A phenylalanine at the very end of the target's chain marked one edge of the binding site, which also took in an arginine-rich helix and a loop bearing glutamates. The target was a helix-turn-helix domain-containing protein from Nocardioides, or possibly one domain of it, and the binder was a helical minibinder of 78 residues. All structures and binding effects here were computed, not measured, and may be mistaken.

Target sequence: MPADSFDPDVKEAARARLRARAEETRRKASPELTARQVAGLLGCPVSRVIDWAGSEALYAFASEEGLRFPEWQFPDGQRVPYLDLVLPSFGAATRHPYTVEGFLADVPHEELDDLTAVQWLIRGGHPEPVVQLAMSVARGF

Starting binder sequence: SAERVLEIIDEGFADHPKLRDFFRQTFLDYAALGRGGLKEFLFNGAFGNVQKRFPDLSPEARRKIRRVQRRIRRELRR

Predicted starting complex, target first:
Amino acid sequence: MPADSFDPDVKEAARARLRARAEETRRKASPELTARQVAGLLGCPVSRVIDWAGSEALYAFASEEGLRFPEWQFPDGQRVPYLDLVLPSFGAATRHPYTVEGFLADVPHEELDDLTAVQWLIRGGHPEPVVQLAMSVARGF
Amino acid sequence: SAERVLEIIDEGFADHPKLRDFFRQTFLDYAALGRGGLKEFLFNGAFGNVQKRFPDLSPEARRKIRRVQRRIRRELRR
């Protein structure tokens, strides 16, 4: 097995490539908004944004400077519906913001008529197929 | 096994060398980090990032990626 024969130089090169890929992904990811910015975007109080984060009606992750809300969930200034059903289906994968973004906002799915999950939901698509797809992401655990 | 995963990648992307090389190297990089690395491969390195690195993929290529990733996931499940 190649992993059993790797030397320290190969491992260090692997770490360097993975760090570079992670940084590239971060640069290409959706802008990350503060709760105040989301409140301004949606025209609602900050307390409502915080309540939605707590109930998983919005996706948020912690940073050193507080909660961050990726912009992919606000197409045309509107919330993506049914995130409170979809996000729990990711299980532990929700701890990985760029995996969540990739799966929901970037990748079209045949099960969703070749739309991304965000496109499908915004257009009135039923959340159940999206829930099933999110569960398939979680199955790797 | 690692050899079986590489065969899945090589076969699945025989007509798309850039995707083949991307998935091959990503798998080997995570495998070099041990068992924890393979979990990262399944969640961070292969599925979620490919659209950002290859924004011009045809629908056919995207379907192929999903098929290959499902086969790899099945192979790595223990």

At the start, the binder's second helix lay along target A14, R17, L18 and R21. Its third helix reached the terminal phenylalanine, F141, while its fourth and fifth offered positive side chains to target E24, E101, D106, E110 and E111. Each step mutated the working design, meaning the best binder so far.

## Step 1: D15E and F43K

Here was the deal with the D15E/F43K variant: it was predicted to bind better than the start. Binder F43, in the third helix, had rested against target A93, V137, G140 and F141, with a backbone hydrogen bond to T99. Lysine kept only the F141 contact, which its long hydrocarbon stem can supply. Binder loop position 15 had no lasting contact either way. These contacts did not explain the gain, and both mutations were carried forward.

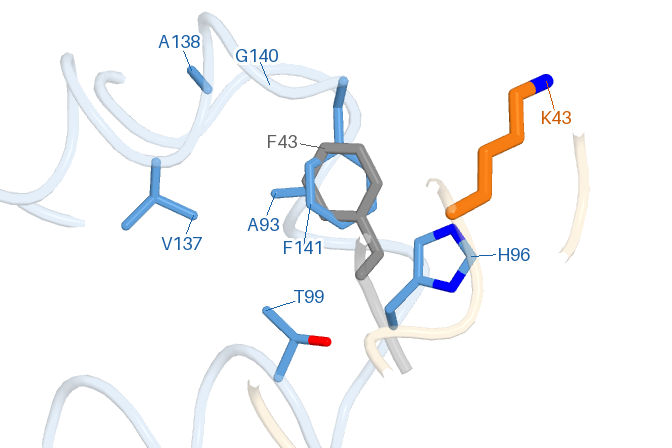
F43K near target H96, T99, V137 and F141, with the old side chain gray, the new one orange and target residues blue. Dashes in these pictures mark polar contacts in a single prediction; the text follows the consensus of the predictions, so the two can differ.

## Step 2: A32V and R35P

Edited by A32V and R35P, the binder was expected to bind far less strongly, and it could not be placed reliably on the target. Binder A32 had grazed target V10, K11 and A14, while R35 had no regular partner. Proline may have disturbed the third helix, but the two effects could not be separated.

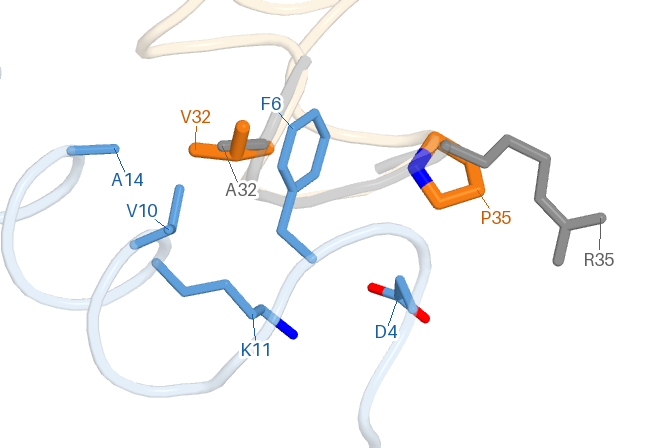
A32V and R35P laid onto the earlier pose, beside target V10, K11 and A14.

## Step 3: A46S and N49I

In A46S/N49I versus the working design, the predicted advantage went to the variant. Binder loop residue A46 had made no lasting contact, whereas serine's hydroxyl allowed a hydrogen bond to target T99. In the fourth helix, N49 had brushed target T25 and Y98, and isoleucine brushed only T25. Binder F47 also settled against target V107. The new hydrogen bond was a plausible contributor, and both mutations were kept.

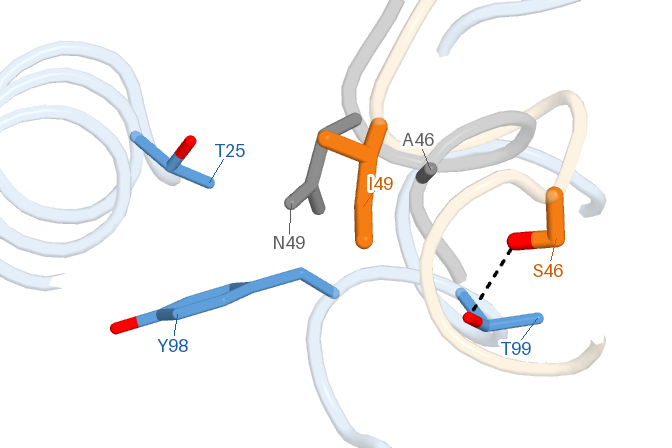
A46S and N49I with target T25, Y98 and T99.

## Step 4: A32V and F47L

The A32V/F47L variant bound far worse in the prediction, with no dependable binding arrangement. Binder A32 had lightly touched target S5, V10, K11 and A14, and F47 had leaned on V107. Both replacements were hydrophobic, and the old contacts offered no clear explanation.

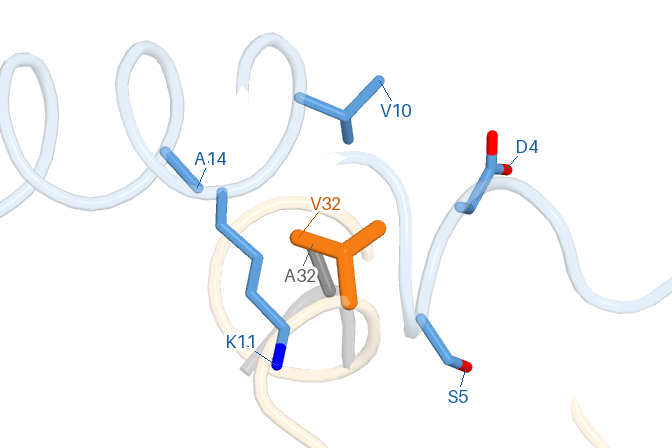
A32V laid onto the earlier pose, near target S5, V10, K11 and A14.

## Step 5: D29N and R73H

With D29N and R73H on the binder, computed affinity fell sharply and the pose became uncertain. Binder D29 had nestled against target A14, R17 and L18, forming a salt bridge with R17. Asparagine has a similar shape but no charge, so losing that bridge was a likely cost. However, binder R73, which had lain against target G140, changed too.

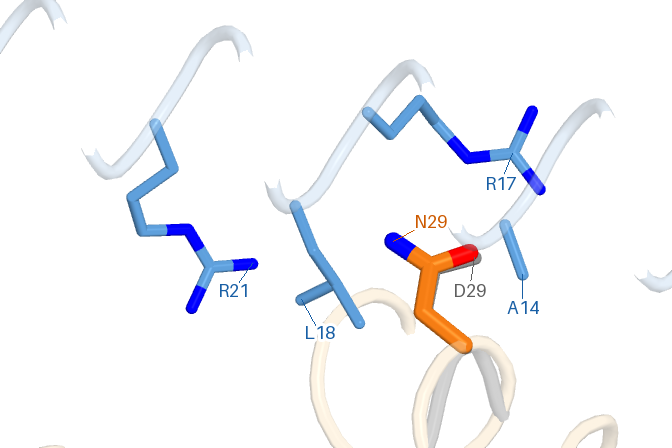
D29N laid onto the earlier pose, among target A14, R17, L18 and R21.

## Step 6: Y30A, A32V and L38I

The story for Y30A/A32V/L38I was much weaker predicted binding, without a trustworthy pose. Binder Y30 had covered target L18, which alanine would probably be too short to do. Binder A32 had only skimmed the target, and L38 had no regular contact, but neither mutation could be ruled out.

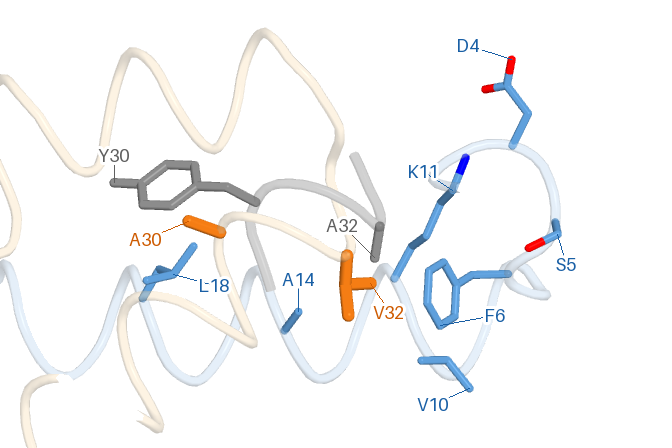
Y30A and A32V with target V10, K11, A14 and L18.

## Step 7: Y30L and R73Y

Given Y30L and R73Y, the binder was expected to hold the target far less strongly, and its placement was unresolved. Leucine stayed hydrophobic but lacked the broad ring that binder Y30 had presented to target L18. Tyrosine removed the flexible, charged binder R73 from beside target G140. Either could have mattered.

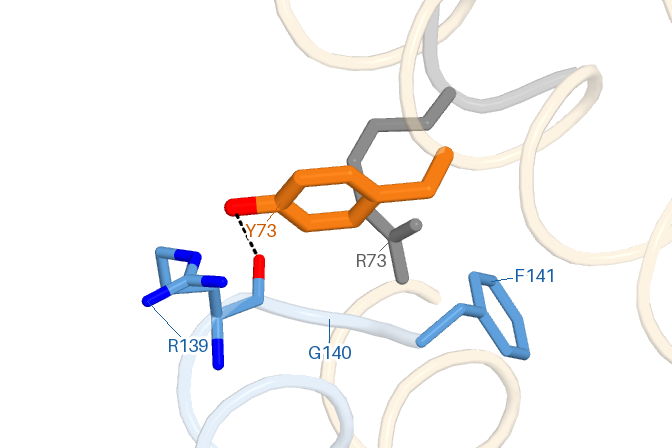
R73Y beside target R139, G140 and F141.

## Step 8: A32V, G37A and F47L

Between A32V/G37A/F47L and the working design, the prediction favored the variant. Where binder A32 had only grazed the target, valine fitted against V10, K11 and A14. Binder L47 retained the contact with target V107. Binder L33 gained target K11, I49 gained Y98, and R66 hydrogen-bonded to H109, while some packing against target R17 and K28 was lost.

This variant differed from that of step 4 only by G37A, so that mutation made the difference, despite having no lasting target contact. Alanine favors helices more than glycine does and may have steadied the third helix. All three mutations were carried forward.

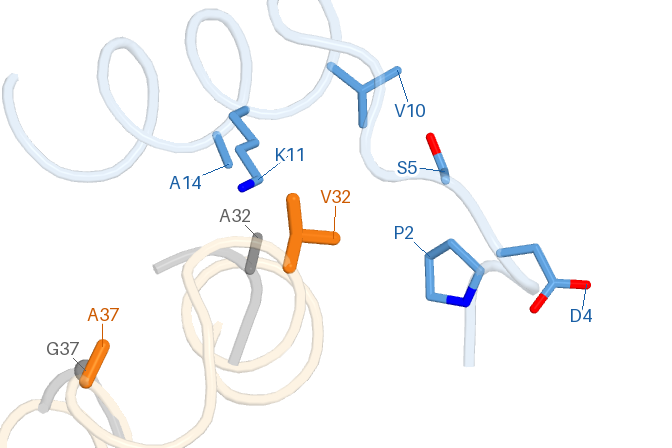
A32V and G37A with target V10, K11 and A14.

## Step 9: D29I and R62N

The D29I/R62N variant was modelled as binding far worse, and no convincing complex emerged. Isoleucine could not replace the salt bridge from binder D29 to target R17. In the fifth helix, binder R62 had lain along target P108, hydrogen-bonded to its backbone and paired with D114, a reach that asparagine probably lacked.

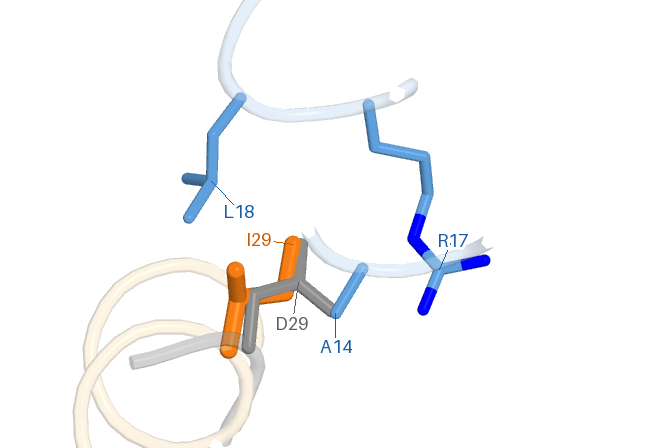
D29I laid onto the earlier pose, facing target A14, R17 and L18.

## Step 10: A2P and Y30L

A2P and Y30L lowered predicted affinity greatly and left the pose in doubt. Binder A2, in the first helix, had no persistent contact here, whereas Y30 had rested on target L18. This repeated loss with Y30L suggested that the ring mattered, although proline could have contributed.

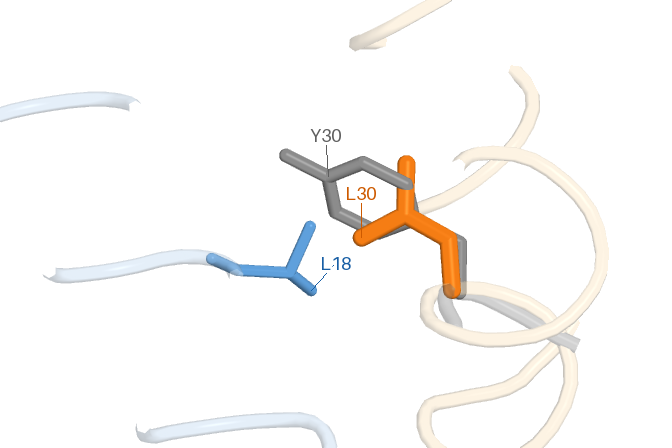
Y30L laid onto the earlier pose, next to target L18.

## Step 11: F22Y

As for F22Y, it was predicted to bind about the same. In the binder's second helix, either ring lay against target R21, and the added hydroxyl found no target partner. Binder L33 picked up target A14, but the working design stayed unchanged.

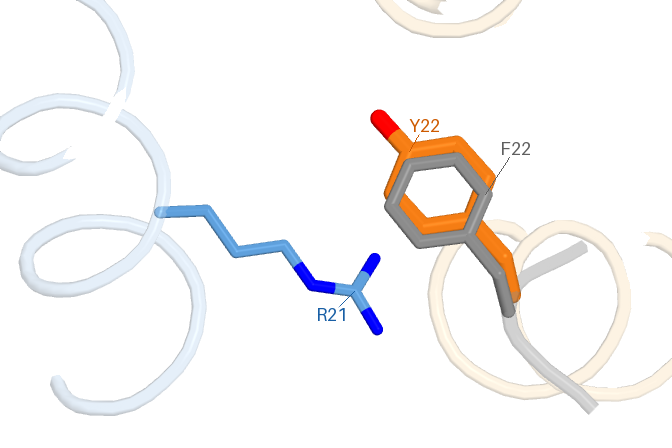
F22Y beside target R21.

## Step 12: L6D and F22Y

With L6D and F22Y, the binder was expected to bind less strongly. Binder Y22 again met target R21, and position 6 had no lasting contact before or after. Binder K43 lost target H96 and F141, although the second helix gained contacts with A14 and R17. Since F22Y alone had been neutral, the decline pointed to L6D, whose charge may have unsettled the binder's own packing.

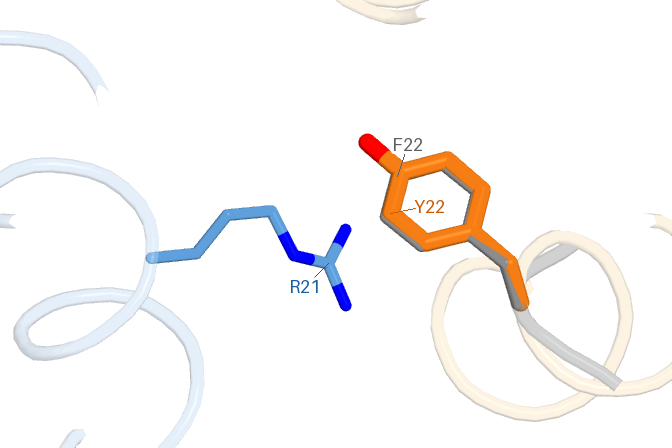
F22Y with target R21.

## Step 13: G45T

G45T against the working design ended with a predicted advantage for the variant. Neither glycine nor threonine at this third-helix position engaged the target consistently, but binder D29 regained its packing against target R17. Replacing a flexible glycine may have helped indirectly by restricting the backbone. The mutation was kept.

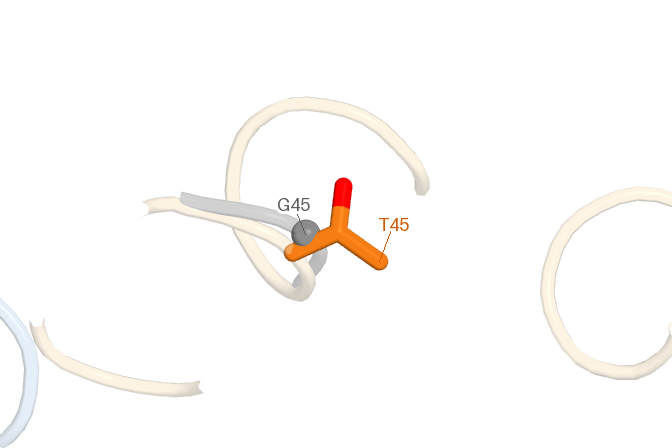
G45T, with no target residue close enough to be drawn.

## Step 14: I49N

The I49N variant bound worse in the prediction. Binder I49 had sat against target Y98, whereas the restored asparagine only skimmed Y98 and T99. New contacts from binder V32 to target F6 and binder K52 to target K28 did not compensate. A hydrophobic side chain apparently suited the tyrosine ring better.

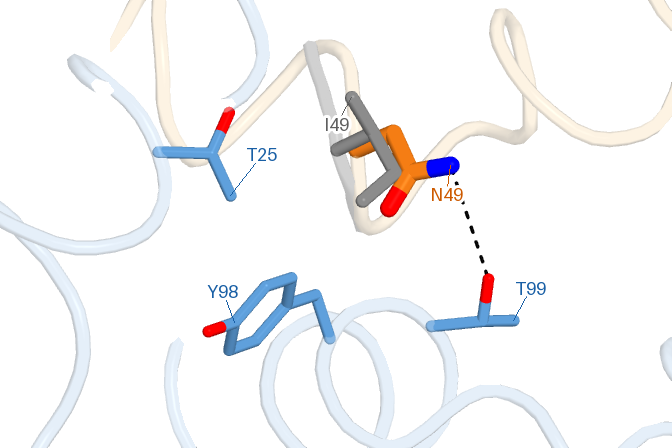
I49N near target T25, Y98 and T99.

## Step 15: L42P and E60K

With L42P and E60K on the binder, computed affinity increased. Proline, in the third helix, just reached target G140, which leucine had not done consistently. Position 60, in the fifth helix, had no regular contact with either charge. Elsewhere, binder D29 added a salt bridge to target R21, V32 met F6, and S46 recovered its hydrogen bond to T99. The binder may have seated itself differently, though neither mutation could be credited alone. Both were retained.

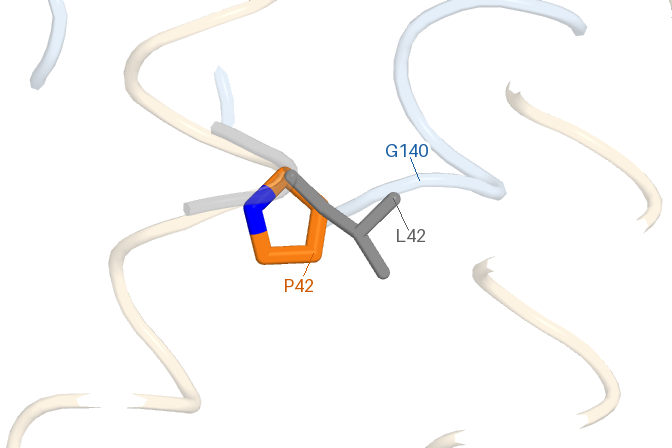
L42P beside target G140.

## Step 16: R62F and R63H

The news on R62F/R63H was that it was predicted to bind far worse. Binder F62 lay against target V107 and P108 but lost arginine's hydrogen bond to the P108 backbone. Histidine, shorter and mostly neutral, gave up the salt bridge from binder R63 to target E110. Binder I49 also lost target Y98. Extra hydrophobic contact seemed a poor exchange for polar bonds to this acidic loop.

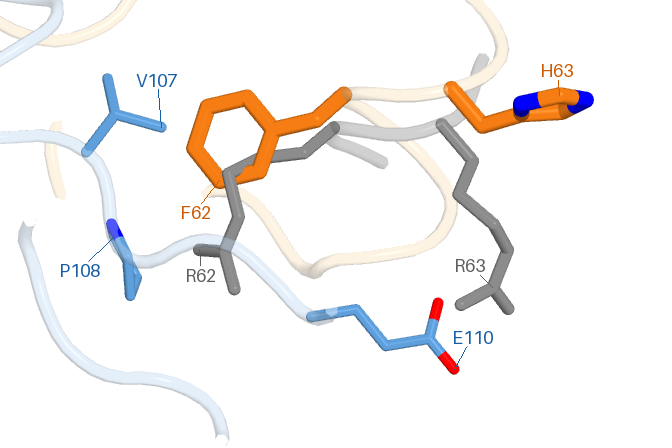
R62F and R63H with target V107, P108 and E110.

## Step 17: A2L, D29N and L33I

Once edited by A2L, D29N and L33I, the binder was expected to bind far less strongly, with no credible placement. Binder A2 had touched target M1, and L33 had fitted against K11, A14 and R15. Neutralizing binder D29 removed the charge behind its bridges to target R17 and R21. That was a likely cause, although the other mutations may also have spoiled the fit.

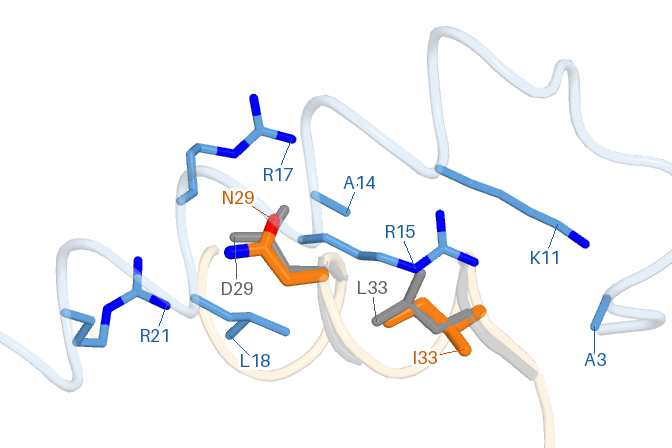
D29N and L33I laid onto the earlier pose, along target K11, A14, R15, R17 and R21.

## Step 18: Q25R and R66E

In Q25R/R66E versus the working design, the prediction strongly favored the working design, and the variant's pose was unreliable. Binder Q25 had brushed target R17 and R21, while R66 had hydrogen-bonded to target H109 and formed a salt bridge with E111. Each mutation put a charge near like charges, so repulsion at either site was plausible.

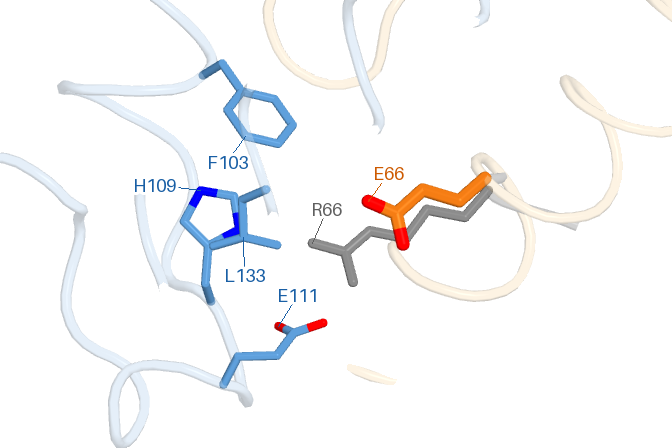
R66E laid onto the earlier pose, near target H109 and E111.

## What the predictions favored

The best design was the one from step 15, carrying D15E, A32V, G37A, L42P, F43K, G45T, A46S, F47L, N49I and E60K. It was predicted to bind far better than the start, with a confidently modelled interface.

Final binder sequence: SAERVLEIIDEGFAEHPKLRDFFRQTFLDYAVLGRGALKEFPKNTSLGIVQKRFPDLSPKARRKIRRVQRRIRRELRR

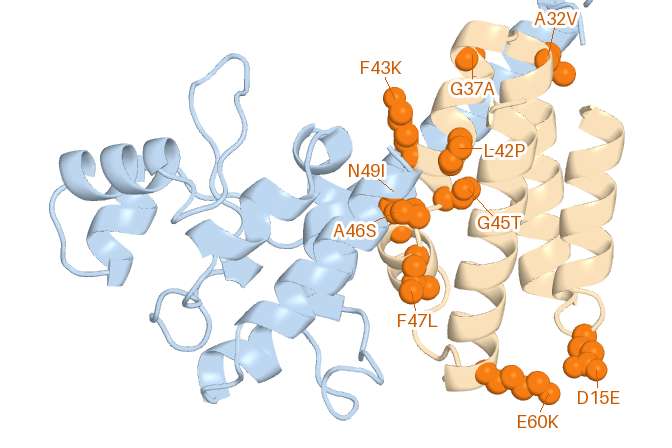
The final complex, with the target pale blue, the binder pale orange and side chains that differ from the start as orange spheres.

Along the target's arginine-rich helix, the predictions favored an acid at binder position 29, facing R17 and R21. Hydrophobic neighbors flanked it: binder Y30 on target L18, and binder V32 and L33 around target K11 and A14.

In the middle of the site, they favored a hydrophobic residue at binder position 49 against target Y98. The best design also had a small hydroxyl at binder 46 for target T99, leucine at 47 for V107, and lysine at 43 for H96 and F141.

The target's acidic residues appeared to want long, positive side chains. Binder K52 paired with target E101 and D106, R53 with E24, R63 with E110 and R66 with E111, while binder R62 bonded to the backbone of target P108. Within the binder, replacing the glycines at 37 and 45 helped, and the favorable prediction with V32 and L47 came only alongside A37.

The predictions argued against aspartate at binder position 6 and asparagine at 49. They also discouraged removing the charge at 29, the ring at 30 or the arginines at 62, 63, 66 and 73, although those mutations were tested only in combinations, so their individual costs remained uncertain.